The target is a TetR-like C-terminal domain-containing protein from Pseudomonadota.

Target sequence: MLRAVVAQGLKGFMARKRSNRQTADALADLKRGWDSWIAFAHERPKLFRLMVESTRSEPSVMDEAFVLMRAIVERLATEARLTAEVDAAARTIWAASSGVLTLFMQGMPAAEVKPTSELLFDALMAKLIRPK

Starting minibinder: SAYEKLKEIAKKILSNPPKTKKELKESMKEFKEAQKEFVEETKKNGKDSPEVKKFEEKLKDDFEILFQLLELILDLGEDPKKYFKDALN

Structure prediction before any mutation:
Amino acid sequence: MLRAVVAQGLKGFMARKRSNRQTADALADLKRGWDSWIAFAHERPKLFRLMVESTRSEPSVMDEAFVLMRAIVERLATEARLTAEVDAAARTIWAASSGVLTLFMQGMPAAEVKPTSELLFDALMAKLIRPK
Amino acid sequence: SAYEKLKEIAKKILSNPPKTKKELKESMKEFKEAQKEFVEETKKNGKDSPEVKKFEEKLKDDFEILFQLLELILDLGEDPKKYFKDALN
């Protein structure tokens, strides 16, 4: 089935794209990862919806996305920049991202979701990242 | 038939995907030509029903997402074949 094959290729592409673009700045990497799916949803909404639909039918895809995000959070912990344990911080960020995704999937245009996403990310970082 | 041609285009792309943007444009052109033939055949044969139109839209959407993914992979400089290699197993 063509749609299922494209979904499989998309999962591999998203995983590789995150891995190939890491920098020395873990916080910037986390912000970029957080923002990139909103940009993707805005630019290619049909492809993005396919990704979401396929992750609901294949639990391993969501596991891979979480693992990649958690790796960035672990880098922040290694740099002594987290206020919470890695798993707690990672699950908190994931839950918040899922809430933003729900708004988009319920029909809110990505351009309207963007300000909410930015505010939420800023609030998360204010809580989870050590002040100077 | 034009439908069988569309199926063969999909199989060809998945087994040997375009490796350059030029090849991608050629595949997109081939699809557009086959899609036009399909629409014309269904109209000539009196099979232009709402159900067939829904099928045509779904098929167009499926090819669109395939072409968009191929473009993203090529923009990264990757070989698309590694993302589809077990697709026909």

None of these binders has been made or tested, so every structure and binding effect is a prediction.

## Candidate 1: positions 66 and 72

L66M/L72K is predicted to weaken binding. In the starting binder, these helix 3 leucines cover the target's V6 (L66) and its F13 and R44 (L72). The candidate has no reliable pose, but lysine beside R44 could bring repulsion. The starting design remains the current lead.

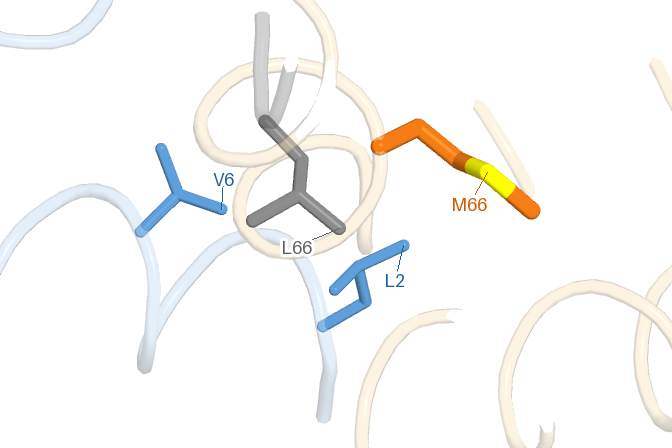
L66M near target L2 and V6, overlaid on the earlier pose, with the old side chain gray, the new one orange and target residues blue. Dashes in these pictures mark polar contacts in a single prediction; the text counts only contacts that most of the models share.

## Candidate 2: positions 10 and 87

For A10Y/A87L, the predicted effect is negative. A10, in helix 1, has no steady target contact, while A87, in helix 4, rests on the target's V5. Either larger side chain might crowd its surroundings, though the pose is too uncertain to tell.

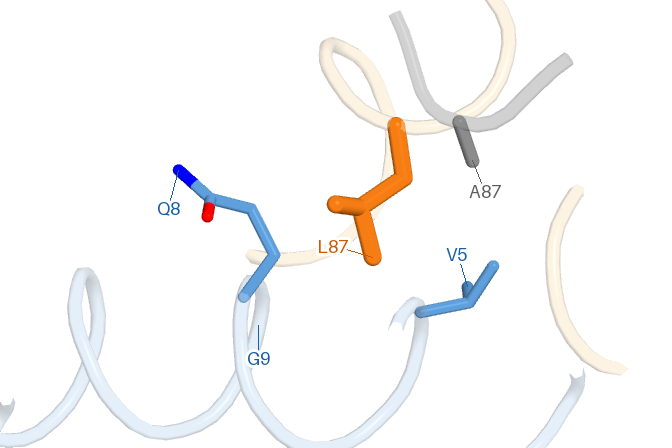
A87L near target V5, Q8 and G9.

## Candidate 3: positions 63, 76 and 78

F63I/L76K/E78D is predicted to strengthen binding and becomes the current lead. I63 keeps the contact with the target's L2. K76 still lies against target F13 and also reaches K17, while the shorter D78, in a loop, gives up the salt bridge to target R16. The binder's D75 gains one to target R44, which may compensate, but no mutation can be credited alone.

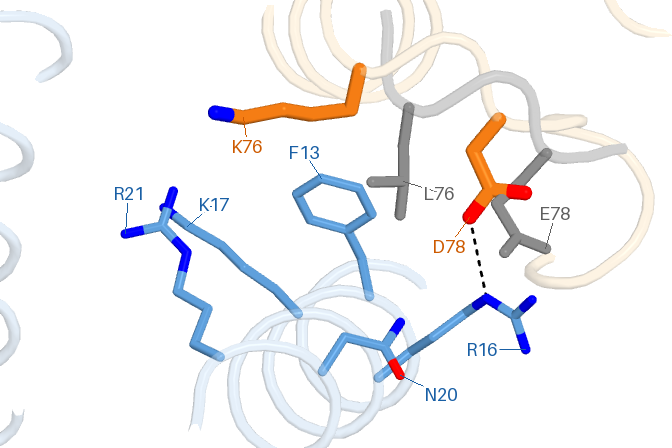
L76K/E78D with target F13, R16 and K17.

## Candidate 4: positions 58 and 66

K58S/L66I is predicted to weaken binding sharply. Serine removes a positive charge near the target's R3, which would ordinarily help. Isoleucine branches close to the backbone and may fit against target V6 less well than leucine, but there is no dependable pose to confirm this.

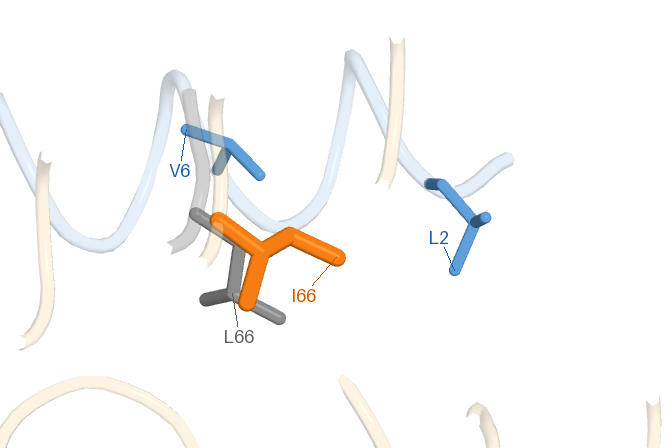
L66I beside target L2 and V6.

## Candidate 5: positions 68 and 71

Q68E/E71D has a positive predicted effect and is carried forward. Whereas Q68 only grazes the target's R44, K46 and L47, E68 settles against them and hydrogen-bonds to the backbone of K46 and L47. D71 keeps the salt bridge to R44 and adds packing. The closer fit to this basic patch probably accounts for the gain.

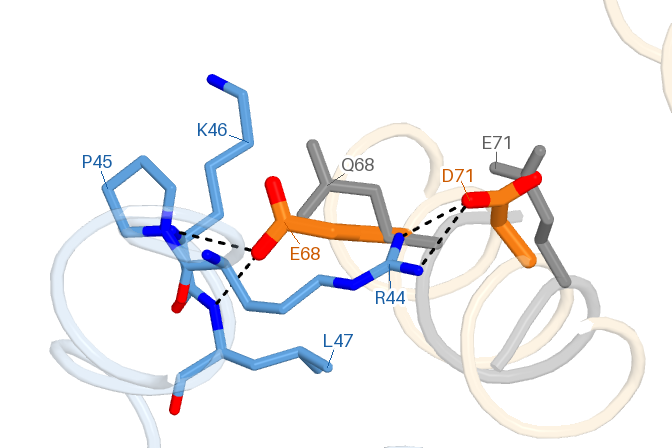
Q68E/E71D against target R44, K46 and L47.

## Candidate 6: positions 9, 72 and 78

The predicted effect of I9V/L72M/D78L is negative. Position 9 makes no lasting target contact, and M72 adds the target's F40 and R44 to leucine's contacts. However, L78 trades the salt bridge that D78 now makes with target K17 for packing on F13. The binder's K76 also sits near the like-charged K17, so losing the acid may be costly.

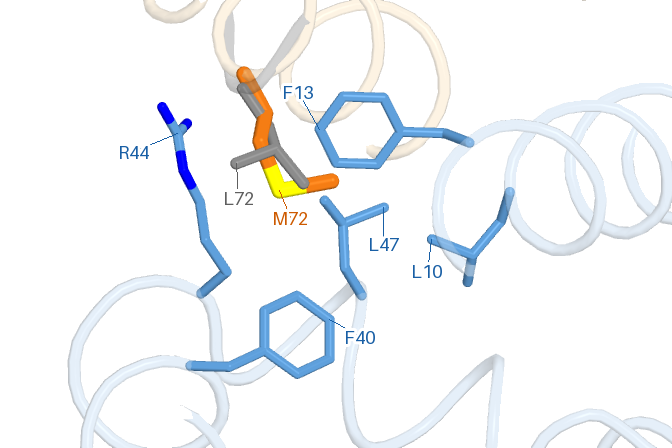
L72M among target F13, F40, R44 and L47.

## Candidate 7: positions 8 and 66

E8K/L66A leaves predicted binding about the same and is not kept. Position 8 stays off the interface, and A66 touches the target's L2 instead of V6. Leucine's bulk appears dispensable here, so the earlier setbacks involving position 66 may reflect shape or the accompanying mutations.

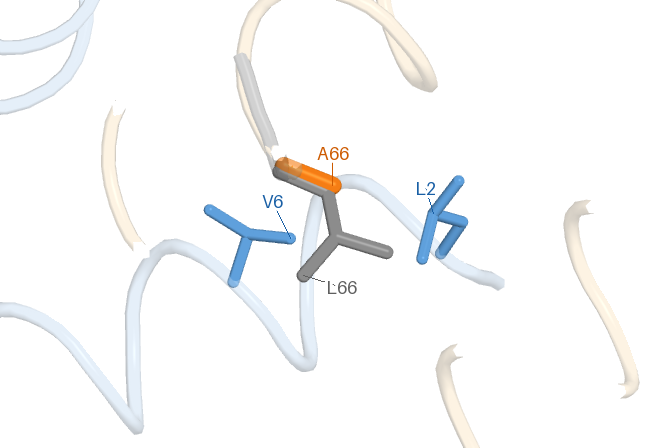
L66A near target L2 and V6.

## Candidate 8: positions 68 and 69

With E68W/L69V, the predicted effect is strongly negative. Tryptophan is far bulkier than E68 and cannot accept its hydrogen bonds from the target's backbone. Valine has less reach than L69, which covers target G9, L10 and L47. Either could be responsible, as no trustworthy pose emerges.

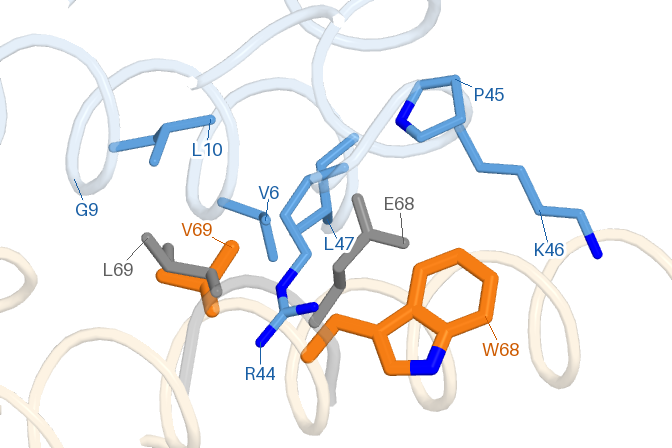
E68W/L69V with target G9, L10, K46 and L47.

## Candidate 9: positions 14 and 78

L14F/D78E is predicted to weaken binding. F14, in helix 1, touches the target's L2 and V5 just as leucine does, and E78 moves the salt bridge from target K17 to R16. The binder's E68 gains a salt bridge to target R44 but loses its packing there and its hydrogen bond to the K46 backbone, possibly a poor exchange.

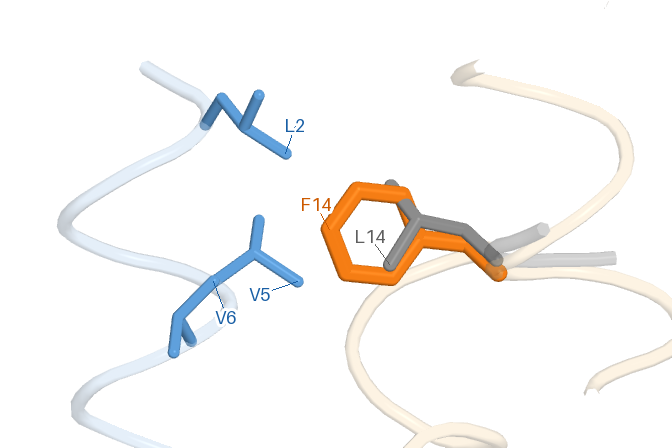
L14F beside target L2, V5 and V6.

## Candidate 10: positions 65 and 72

I65A/L72M is predicted to strengthen binding, making it the current lead. Although smaller, A65 retains the target's K46 and L50 and adds L47, perhaps by letting helix 3 sit closer. Flexible M72 keeps target F13 and swaps L47 for F40 and R44, while the binder's D61 gains a salt bridge to K46. L72M also appeared in candidate 6, so its companions evidently matter.

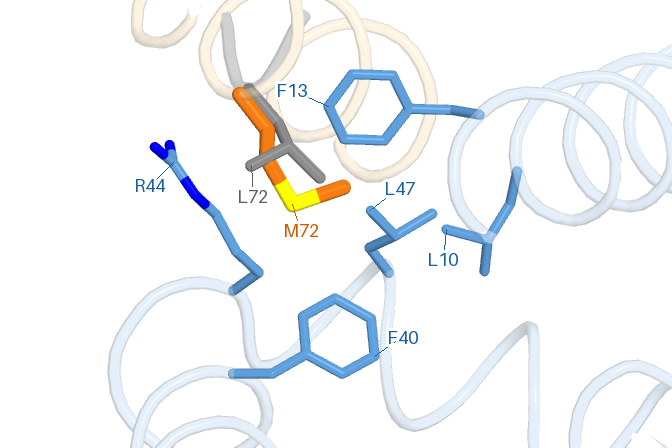
L72M with target F13, F40, R44 and L47.

## Candidate 11: positions 68 and 78

For E68Q/D78E, the predicted effect is neutral, and the lead stands. Q68 preserves the hydrogen bonds to the target's K46 and L47 backbone, suggesting that these need an acceptor more than a charge. E78 forms a salt bridge with target R16, which D78 only brushes, without a net benefit.

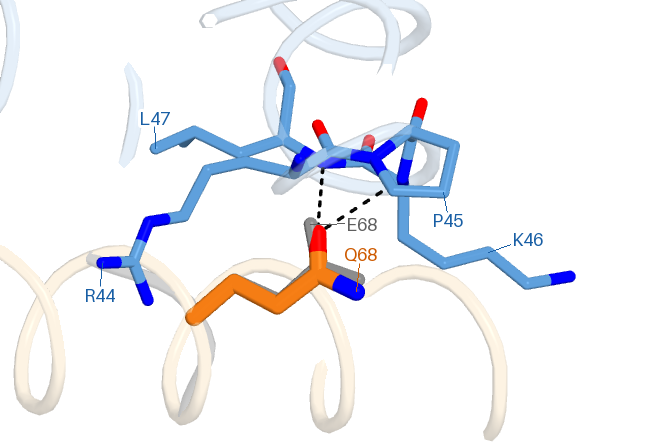
E68Q beside target R44, K46 and L47.

## Candidate 12: positions 78 and 84

D78E/F84M makes little predicted difference and is set aside. This time E78 merely skims the target's F13, so its bridge to R16 seems unreliable. M84 loses phenylalanine's packing on target V5, but the binder's L14 and L69 pick up target L2 and V6, respectively, perhaps offsetting that loss.

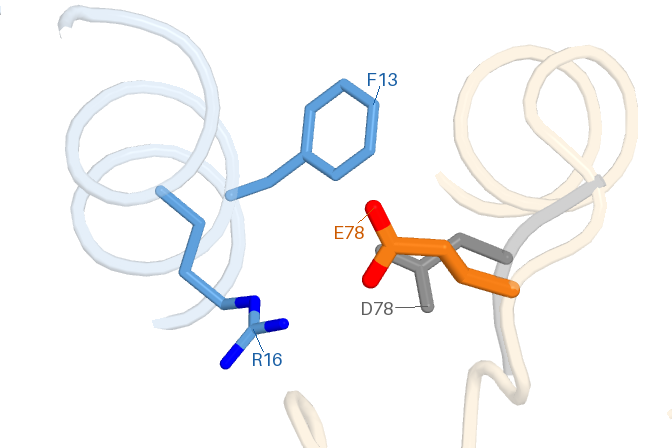
D78E near target F13 and R16.

## Candidate 13: positions 52 and 76

Predicted binding is essentially unchanged by V52T/K76M, so neither mutation is kept. Position 52 has no stable target contact. M76 stays on the target's F13 and shifts from K17 to R16. Leucine, lysine and methionine all reach F13, suggesting that position 76 mainly supplies a hydrocarbon stretch.

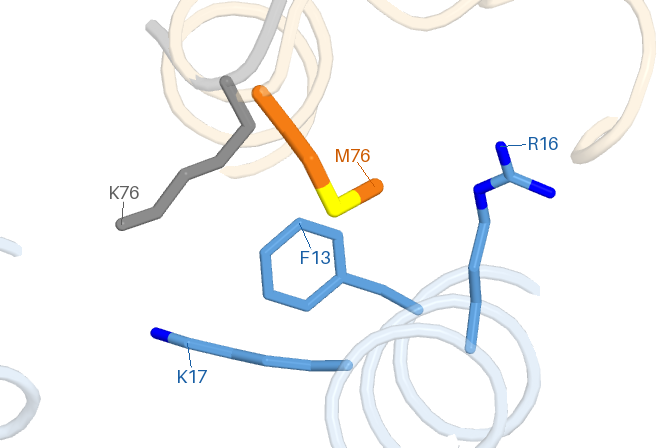
K76M with target F13, R16 and K17.

## Candidate 14: positions 69 and 82

L69H/K82I has a negative predicted effect. I82 replaces a like charge near the target's R16 with packing. H69 adds contacts with target V6 and F13, plus hydrogen bonds to the G9 and L10 backbone. These gains do not explain the result, though burying a polar ring in a hydrophobic site may cost more than it returns.

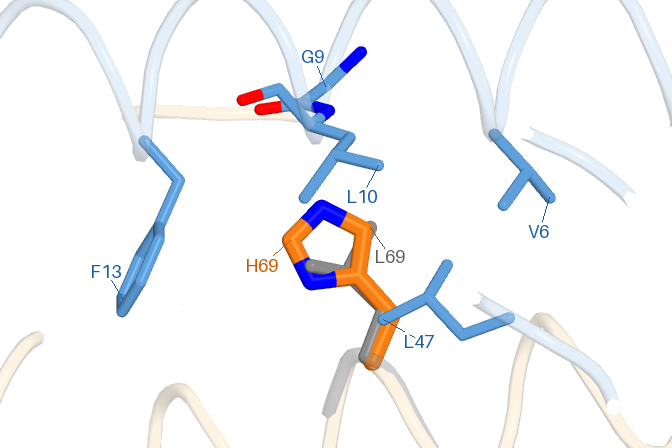
L69H among target V6, G9, L10, F13 and L47.

## Candidate 15: positions 64, 66 and 69

E64M/L66R/L69Q is predicted to weaken binding greatly. It removes the salt bridge from E64 to the target's K46, brings a charge to the site facing target V6, and makes position 69 polar. Each is a plausible liability, but the pose is too doubtful to interpret.

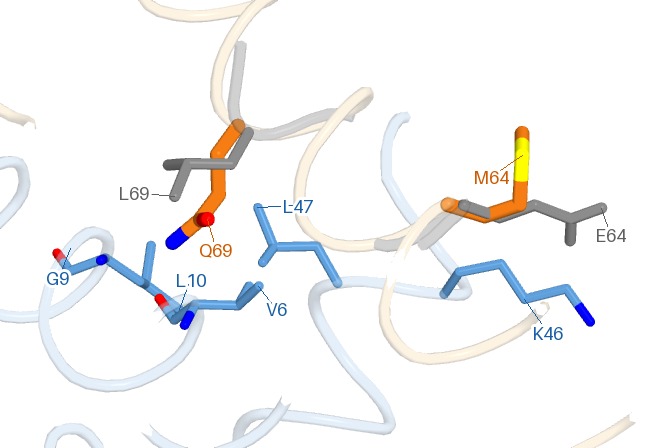
L69Q/E64M near target G9, L10, K46 and L47, overlaid on the earlier pose.

## Candidate 16: positions 14 and 72

L14E/M72E brings a large negative predicted effect. E14 still meets the target's V5, now with a charged side chain. E72 gains a salt bridge to target R44 and keeps F13, but loses methionine's packing on F40 and R44. The bridge probably cannot repay the cost of stripping water from acids at hydrophobic surfaces.

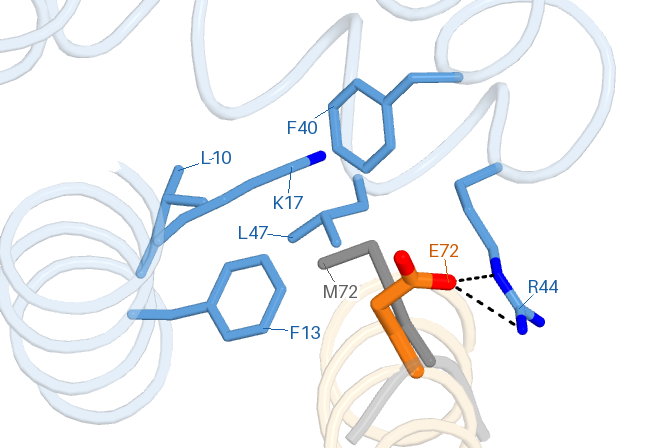
M72E with target F13, F40 and R44.

## Candidate 17: positions 65 and 71

A65G/D71E is predicted to weaken binding markedly. E71 keeps both the packing and the salt bridge with the target's R44. G65 loses target L50 and hardly reaches K46 or L47. Glycine is the likelier cause, since it removes alanine's methyl group and tends to destabilize helices.

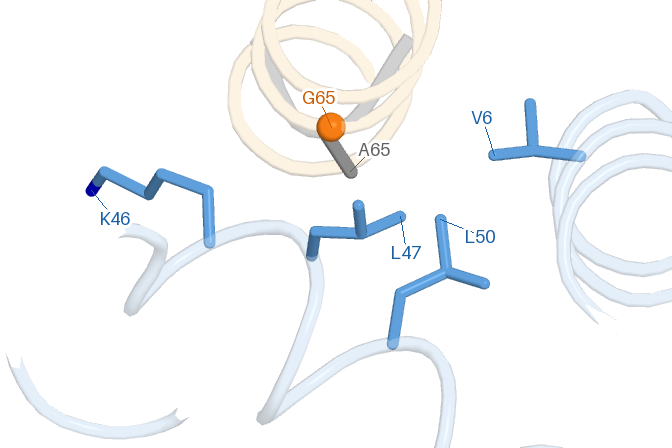
A65G near target V6, K46, L47 and L50.

## What the target favors

Candidate 10 is the best design overall, carrying F63I/I65A/Q68E/E71D/L72M/L76K/E78D. It has a confidently modelled interface and is predicted to bind much more strongly than the starting design.

Final sequence: SAYEKLKEIAKKILSNPPKTKKELKESMKEFKEAQKEFVEETKKNGKDSPEVKKFEEKLKDDIEALFELLDMILDKGDDPKKYFKDALN

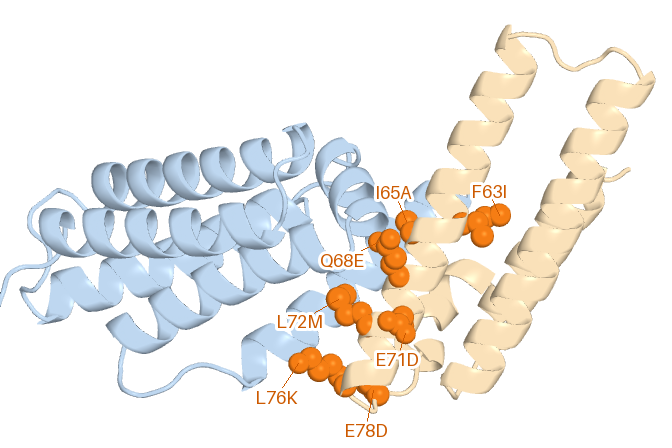
The final complex, with the target pale blue, the binder pale orange and mutated side chains as orange spheres.

The predictions favor an interface built on binder helix 3, with nonpolar side chains at its center: alanine at 65 against target K46, L47 and L50, leucine at 69 over G9, L10 and L47, and methionine at 72 against F13, F40 and R44. Binder I73, K76 and Y83 also cover target F13, while L14, I63, L66, F84 and A87 cover the target's L2, V5 and V6 patch.

Acids suit the basic rim, with binder D62 facing target R3, D61 and E64 facing K46, and D71 and D75 facing R44. Position 68 favors glutamate or glutamine, which can accept hydrogen bonds from the target's K46 and L47 backbone. Positions 76 and 78 appear more tolerant.

Although the mutations were never tried singly, the predictions argue against charges at 14 and 72, polar or shorter residues at 69, glycine at 65 and tryptophan at 68. At 66, alanine is tolerated, whereas candidates with methionine, isoleucine or arginine fare worse. Added salt bridges and hydrogen bonds are no assurance of stronger predicted binding, particularly when they bring polar groups into the hydrophobic center.